Antibody replacements against a PPC domain-containing protein

The target is a PPC domain-containing protein from Bacillota: MANLYVKKMEGHSGRRLAFRLAYGCDLLEALQGIVEEADVLFGSINFLGAVQKARVGYYLQDEKRFITLDLDEPMEILSGLGNVSLKDGKPFVHAHVTFLDRTGTIRGGHLLPGTIVFAGEVFIEELELPAPPERVDDPVTGLSLWE

The starting antibody Fv, numbered sequentially along each chain, is: VH: QVQLVQSGAEVKKPGSSVKVSCKASGYRVSSYMMHWVRQAPGQGLEWIGYIFPLYDWIEYNQKFKDKATITADESTNTAYMELSSLRSEDTAVYYCARWEPDDDYWGQGTLVTVSS VL: DIQMTQSPSTLSASVGDRVTITCSASSSILDIHWYQQKPGKAPKLLIYTTTNLQSGVPARFSGSGSGTEFTLTISSLQPDDFATYYCHQDFSSDWTFGQGTKVEVK

This is the structural model for those sequences.
Amino acid sequence: MANLYVKKMEGHSGRRLAFRLAYGCDLLEALQGIVEEADVLFGSINFLGAVQKARVGYYLQDEKRFITLDLDEPMEILSGLGNVSLKDGKPFVHAHVTFLDRTGTIRGGHLLPGTIVFAGEVFIEELELPAPPERVDDPVTGLSLWE
Amino acid sequence: QVQLVQSGAEVKKPGSSVKVSCKASGYRVSSYMMHWVRQAPGQGLEWIGYIFPLYDWIEYNQKFKDKATITADESTNTAYMELSSLRSEDTAVYYCARWEPDDDYWGQGTLVTVSS
Amino acid sequence: DIQMTQSPSTLSASVGDRVTITCSASSSILDIHWYQQKPGKAPKLLIYTTTNLQSGVPARFSGSGSGTEFTLTISSLQPDDFATYYCHQDFSSDWTFGQGTKVEVK
């Protein structure tokens, strides 16, 4: 038997929400506020736009910790991909971003506080589940994952 | 409505520590960044750092990284800032604040006086 | 760190005067915010993102500027406007305030 996945979840489409982000907001804080105010328990997030500057993380798998990268320049958001799920009973945003800098170089990583919006357009699609998962620490990876 | 209420004034001796509290109401402290700012008598404003409790994320101004410790308690909806190894130049009013692009919320300020 | 320098440090003015306060950044930034502070009170946001008035702020306040030079203007000073004004930048990693401009009665 092949172990293709650890957890399978099946549900129904819920609300489809769209937002235009405020200029100058912290991207992660804005996404968190949106999902909390809308009471989104589980769903997908996608966005695009531009940032004034960014801070992203890279996970050192051997050390089970993040390092931070400061990208202190204006950039295009080519893709923003994430999800919302419960952590400690609250909606929690996990997102990754891909940027284009002024030289045409692609950059990005795990979205962290310190990423400041120039323009942002966000879609959120809920997945309605009978029992939405909680994020818990996973000792194998050191990450907080769905359980 | 969002409100931030800080603990009362403190008088401390050099070398001691102080812990200032900032109780939030009208929102969950864990879901937003909480900033700390100080203002020495007759001086301008200095940013100390912030905490984003839900993400276990804390940033400090380099000047204060060995002086201040910022924490939060989600069960009491309260943020804290502790100052260690107090010196007379740490005498200031200390503010907590939640900043938004088009609005902000400030605590009333906590005077910390360091004198022998 | 981006240093923010305000001018003047103190300004004496009468009710009805036009007041102009400048804020210079040590390197180019996109936007600044302006705060008003009265003695014994926390700062109050007046203008966010260089030009936008906070809700409830009178229309006599205005902001302008770009790059390294930014201006707060009070078109006709009122008794409630005697206070200290600060500019603030959150573009760099260590957020900074200007040293303040005290507007006092002549």

Every structure and outcome here comes from computational prediction, and none has been confirmed by experiment.

What happens with L to I at light position 30 and F to K at light position 91? Light L30 rests against target Q52, and light F91 makes a backbone hydrogen bond to target K53. The mutant is computed to be strongly unfavorable, so the starting design remains the template, meaning the best design so far. No reliable pose emerges. A lysine near target K53 may be repelled, but the two replacements are not separated.

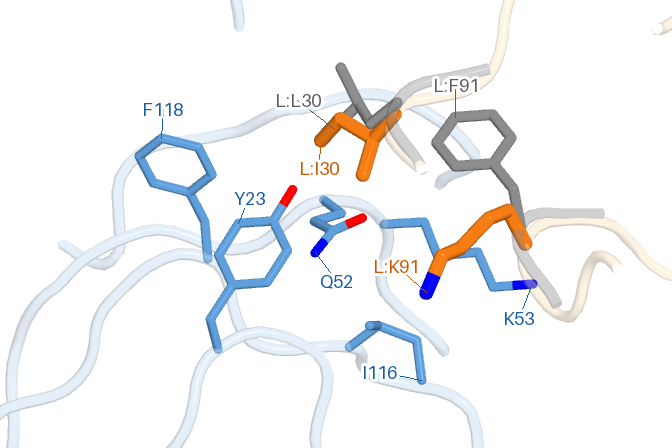
Light L to I at 30 and F to K at 91 are laid onto the template's pose near target Q52 and K53, with old side chains gray, new ones orange and target residues blue. In every panel, a dashed line is a polar contact in that particular model; the text follows the consensus of the predictions, so the two can differ.

What about M to N at heavy position 33? This CDR-H1 methionine touches target D26, E29 and P113, with a backbone hydrogen bond to E29. The replacement is computed to be highly unfavorable and is dropped. The antibody's placement becomes uncertain, perhaps because short, polar asparagine cannot cover the same surface.

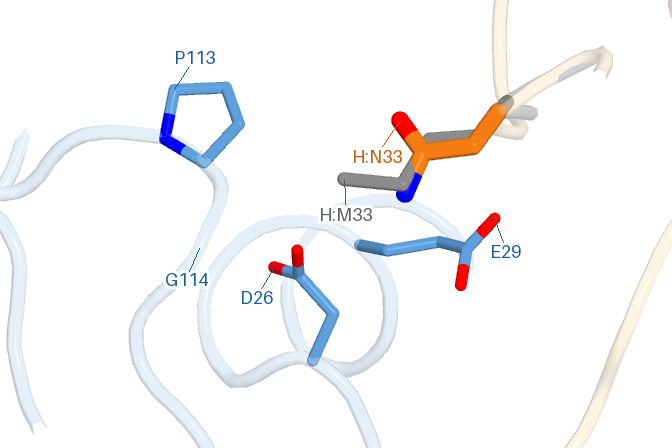
Heavy M to N at 33 is shown with target D26, E29 and P113.

How do S to D at heavy position 31 and Y to H at heavy position 32 fare? The serine hydrogen-bonds to target E36, while the tyrosine lies against target E29 and G33 and hydrogen-bonds to E37. The pair is computed to be very unfavorable, and the template stands. There is no dependable pose to inspect, though aspartate plausibly suits this acidic helix poorly.

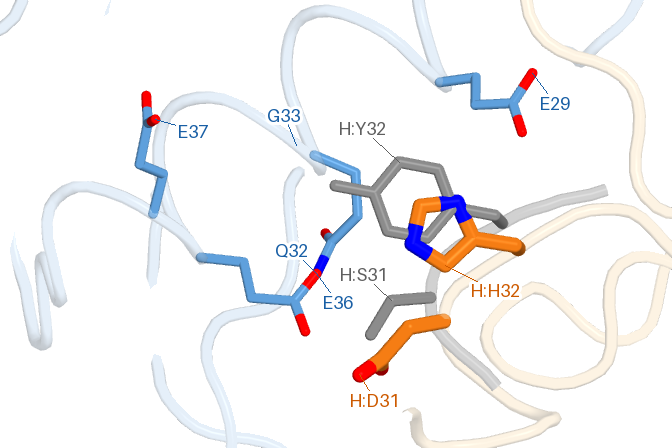
Heavy S to D at 31 and Y to H at 32 appear beside target E29, E36 and E37.

What follows from Y to L at heavy position 55 with T to S at light position 49? Heavy Y55, in CDR-H2, nestles against target L28, Q32 and F92 and hydrogen-bonds to Q32 and the V93 backbone. Light T49 touches target Y23. Computed to be strongly unfavorable, the mutant is set aside. It cannot be placed with confidence, and leucine's inability to make the tyrosine's hydrogen bonds is one possible cause.

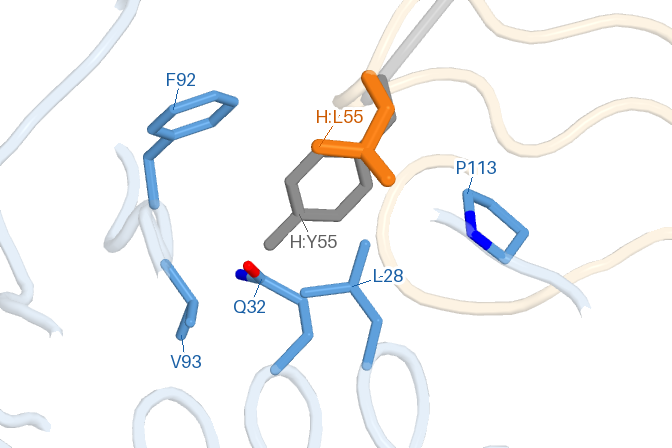
Heavy Y to L at 55 is shown with target L28, Q32, F92 and V93.

What does E to M at heavy position 100 do? This CDR-H3 glutamate has no consistent target contact. The replacement is computed to be favorable and enters the template. Methionine only grazes target E29, so the gain may come from removing a negative charge beside an acidic patch.

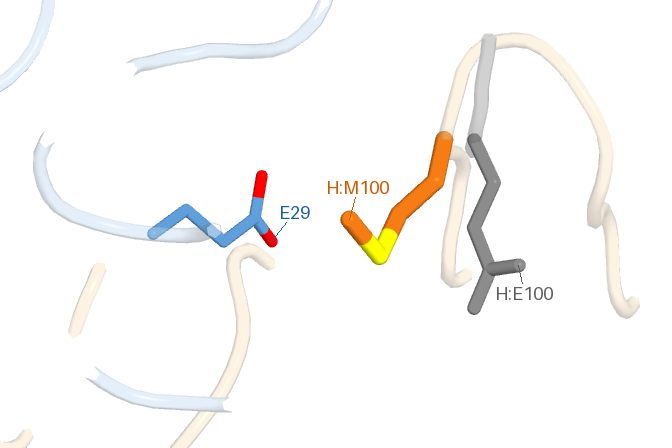
Heavy E to M at 100 appears beside target E29.

What about Y to I at heavy position 55 with E to S at heavy position 59? The tyrosine bonds to target Q32 and V93, and the glutamate forms a salt bridge with target R55. The result is computed to be highly unfavorable, and neither is kept. No trustworthy pose results, possibly because the hydrogen bonds and the charge pair are given up together.

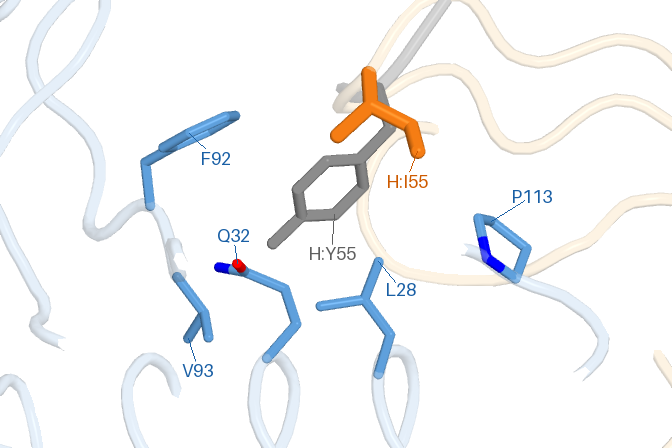
Heavy Y to I at 55 is drawn with target L28, Q32, F92 and V93.

How do Y to R at heavy position 32 and F to Y at light position 91 fare? Heavy Y32 lies against target E29 and G33, and light F91 has its backbone bond to target K53. This mutant is computed to be favorable and becomes the template. The arginine touches target E29, and the new tyrosine keeps the backbone bond. Positive charge probably complements the acidic helix, although this mutant alone cannot assign the credit.

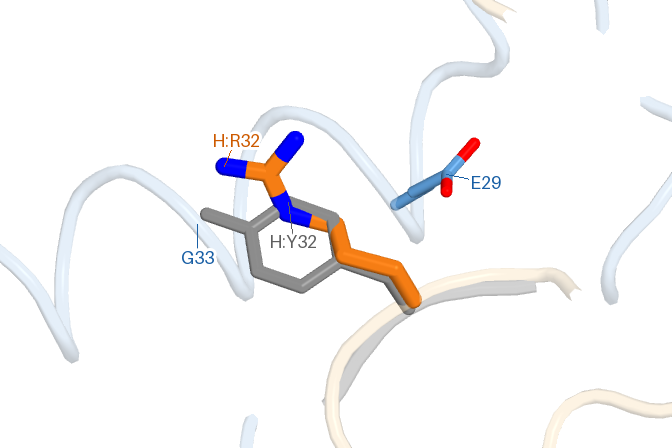
Heavy Y to R at 32 is shown with target E29 and G33.

What does Y to S at heavy position 55 do by itself? The tyrosine contacts target L28, Q32, F92 and V93. The replacement is computed to be strongly unfavorable and is discarded. The pose becomes uncertain, and serine is probably too short to fill the site or carry its hydroxyl to the same partners.

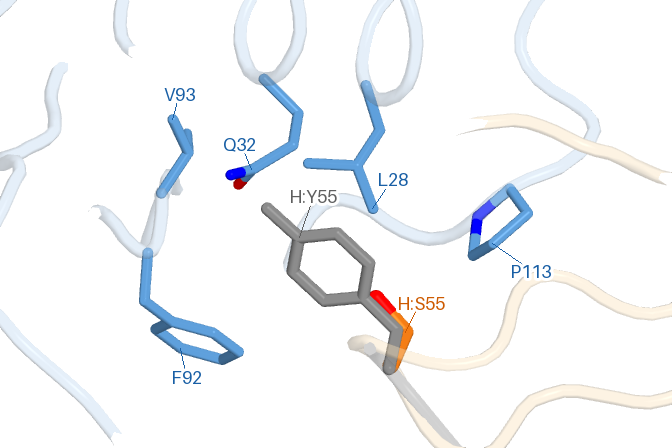
Heavy Y to S at 55 appears among target L28, Q32, F92 and V93.

And S to M at heavy position 31 with Y to F at heavy position 55? The serine hydrogen-bonds to target E36, the tyrosine to target Q32 and V93. Together they are computed to be very unfavorable, leaving the template unchanged. Methionine touches target Q32, E36 and K90, and phenylalanine still meets L28, Q32 and F92, but the hydrogen bonds at both positions vanish. This suggests the tyrosine hydroxyl matters, though methionine may share the blame.

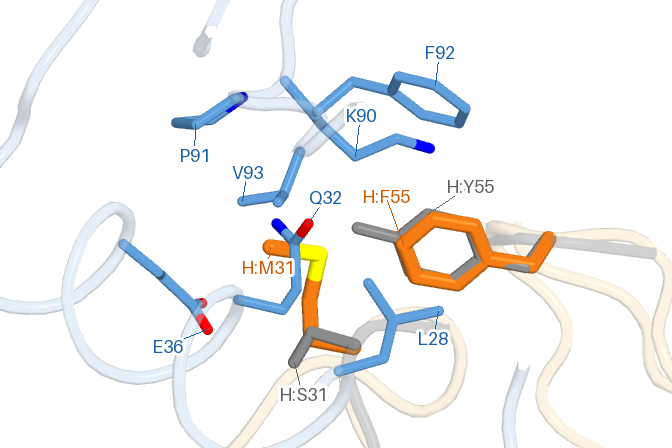
Heavy S to M at 31 and Y to F at 55 are drawn with target Q32, E36, K90 and F92.

What comes of R to T at heavy position 28 and L to F at light position 30? The arginine forms a salt bridge with target E36 and touches target K90, while the leucine meets target Q52. The pair is computed to be favorable, and both join the template. Threonine keeps the K90 contact, and phenylalanine extends from target Q52 to P74 and F118. Heavy R32 now pairs with target E36, and heavy L54 gains a backbone hydrogen bond to target K87. Broader packing and less positive charge near K90 may both contribute.

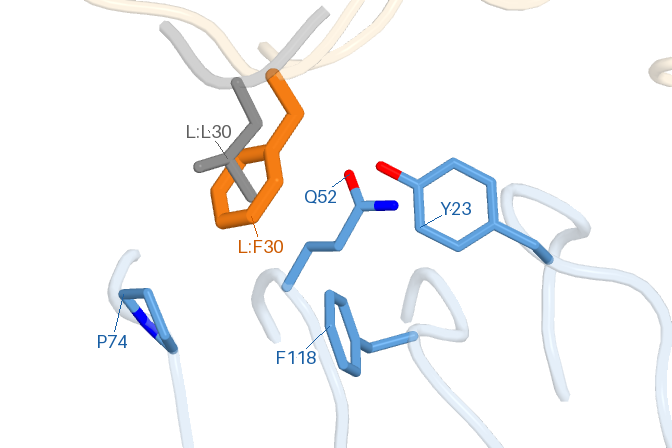
Light L to F at 30 is shown with target Q52, P74 and F118.

What about Y to M at heavy position 55 and F to G at light position 30? The tyrosine sits against target L28, Q32, F92 and V93, and the phenylalanine against target Q52, P74 and F118. This mutant is computed to be highly unfavorable and is not retained. Methionine keeps much of the packing but neither hydrogen bond, and glycine merely brushes target Q52. Either loss could be responsible.

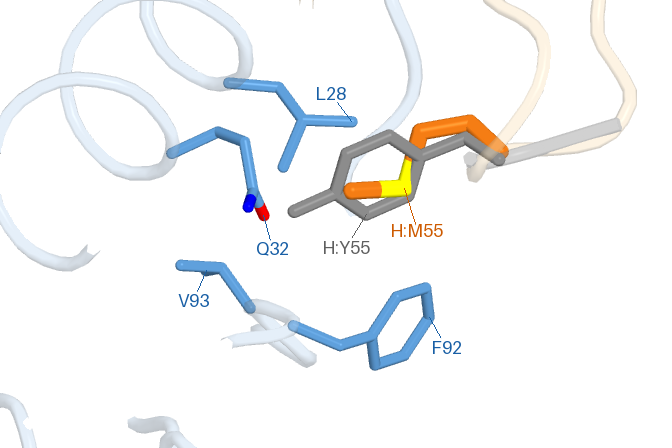
Heavy Y to M at 55 appears with target L28, Q32, F92 and V93.

How do P to L at heavy position 101 and D to H at light position 31 fare? The proline rests on target G24 and C25, and the aspartate touches and hydrogen-bonds to target Y23. Computed to be favorable, the mutant becomes the template. Leucine keeps proline's partners, while histidine lies against target Y23 and hydrogen-bonds to Q52. Heavy M100 now reaches target C25 and D26, although light F30 loses target F118. Removing proline may let CDR-H3 settle closer, but histidine could equally supply the gain.

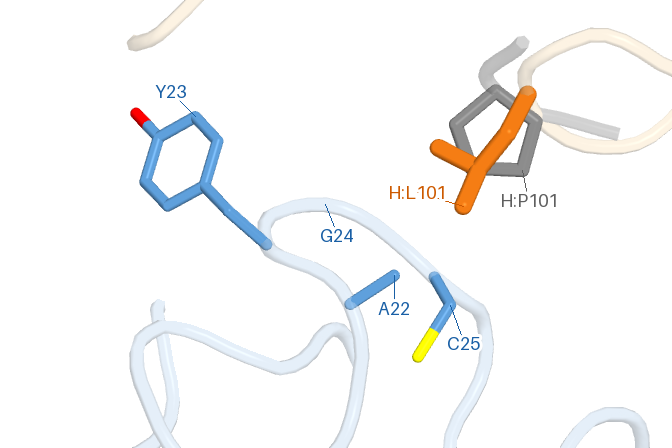
Heavy P to L at 101 is drawn beside target A22, Y23, G24 and C25.

What happens with Y to F at light position 91, restoring the original residue? The tyrosine touches target Q52 and K53, with a backbone bond to K53. The replacement is computed to be roughly neutral, and the template keeps tyrosine. Phenylalanine makes the same contacts, so the hydroxyl seems dispensable. That points to heavy R32 as the likelier source of their earlier shared gain.

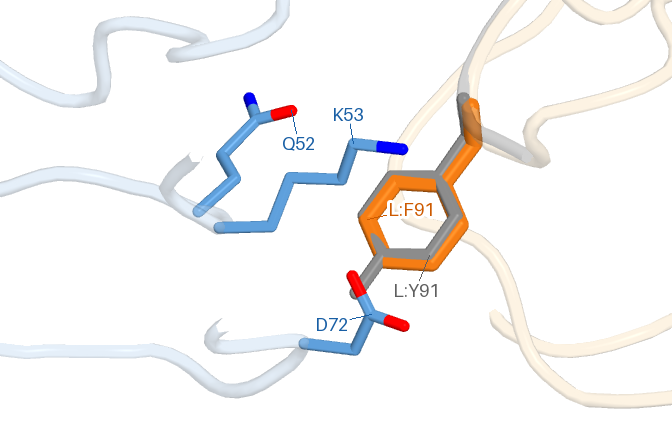
Light Y to F at 91 is shown with target Q52, K53 and D72.

What follows from M to N at heavy position 33 with F to N at heavy position 52? The methionine covers target D26, E29 and P113, and the phenylalanine covers target L28, E29 and Q32. The pair is computed to be strongly unfavorable and is dropped. Heavy N33 hydrogen-bonds to target E29 but touches nothing else, and heavy N52 meets only target P113. Heavy L54 and D56 also lose their bonds to target K87. The added polar contact apparently cannot repay these losses.

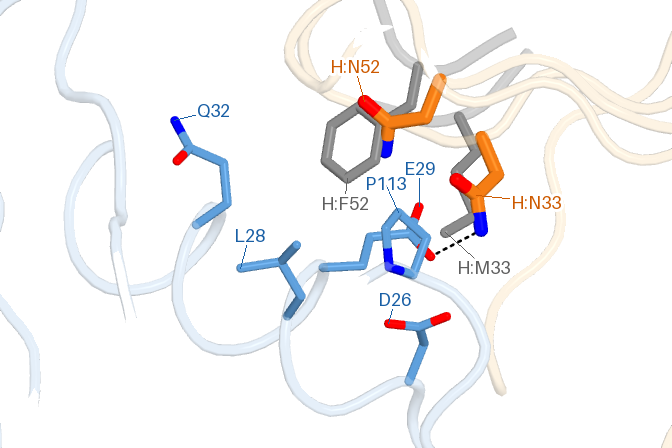
Heavy M to N at 33 and F to N at 52 appear with target D26, L28, E29, Q32 and P113.

What about R to Q at heavy position 32 with M to N at heavy position 33? The arginine pairs with target E36, and the methionine spans target D26, E29 and P113. This mutant is computed to be unfavorable, so the template stays. Glutamine hardly reaches E36, asparagine contacts only E29, and heavy M100 loses target C25 and D26. The missing salt bridge and reduced packing are both plausible causes.

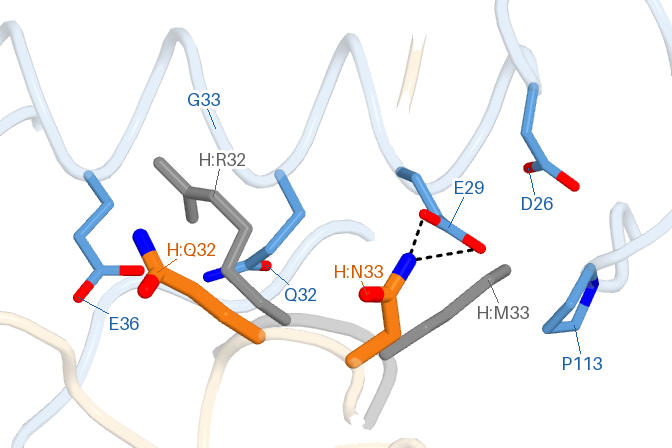
Heavy R to Q at 32 and M to N at 33 are drawn with target D26, E29, E36 and P113.

Which design is best overall? It is the last template, carrying heavy T28, R32, M100 and L101 and light F30, H31 and Y91. It is computed to be far more favorable than the start, with a confidently predicted interface.

Its sequence is: VH: QVQLVQSGAEVKKPGSSVKVSCKASGYTVSSRMMHWVRQAPGQGLEWIGYIFPLYDWIEYNQKFKDKATITADESTNTAYMELSSLRSEDTAVYYCARWMLDDDYWGQGTLVTVSS VL: DIQMTQSPSTLSASVGDRVTITCSASSSIFHIHWYQQKPGKAPKLLIYTTTNLQSGVPARFSGSGSGTEFTLTISSLQPDDFATYYCHQDYSSDWTFGQGTKVEVK

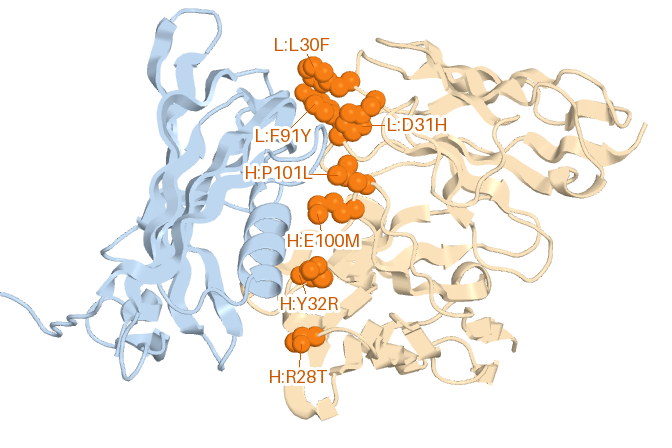
The whole final complex shows the target in pale blue and the antibody in pale orange, with side chains that differ from the start as orange spheres.

What does this target want from a binder? The predictions favor tyrosine at heavy 55, with its ring against target L28 and F92 and its hydrogen bonds to Q32 and the V93 backbone. They also favor large nonpolar side chains around target E29, with methionine at heavy 33 and, less certainly, phenylalanine at heavy 52. Along the acidic helix, they prefer uncharged methionine at heavy 100 and probably arginine at heavy 32. Acidic heavy D56, E59 and E74 pair with target K87, R55 and K90, respectively, though none is tested alone.

Heavy T28 with light F30, and heavy L101 with light H31, are supported only as pairs, while light 91 accepts either phenylalanine or tyrosine. The predictions argue against replacing heavy Y55, trading broad packing for short polar side chains, and placing negative charge beside the target's acidic helix.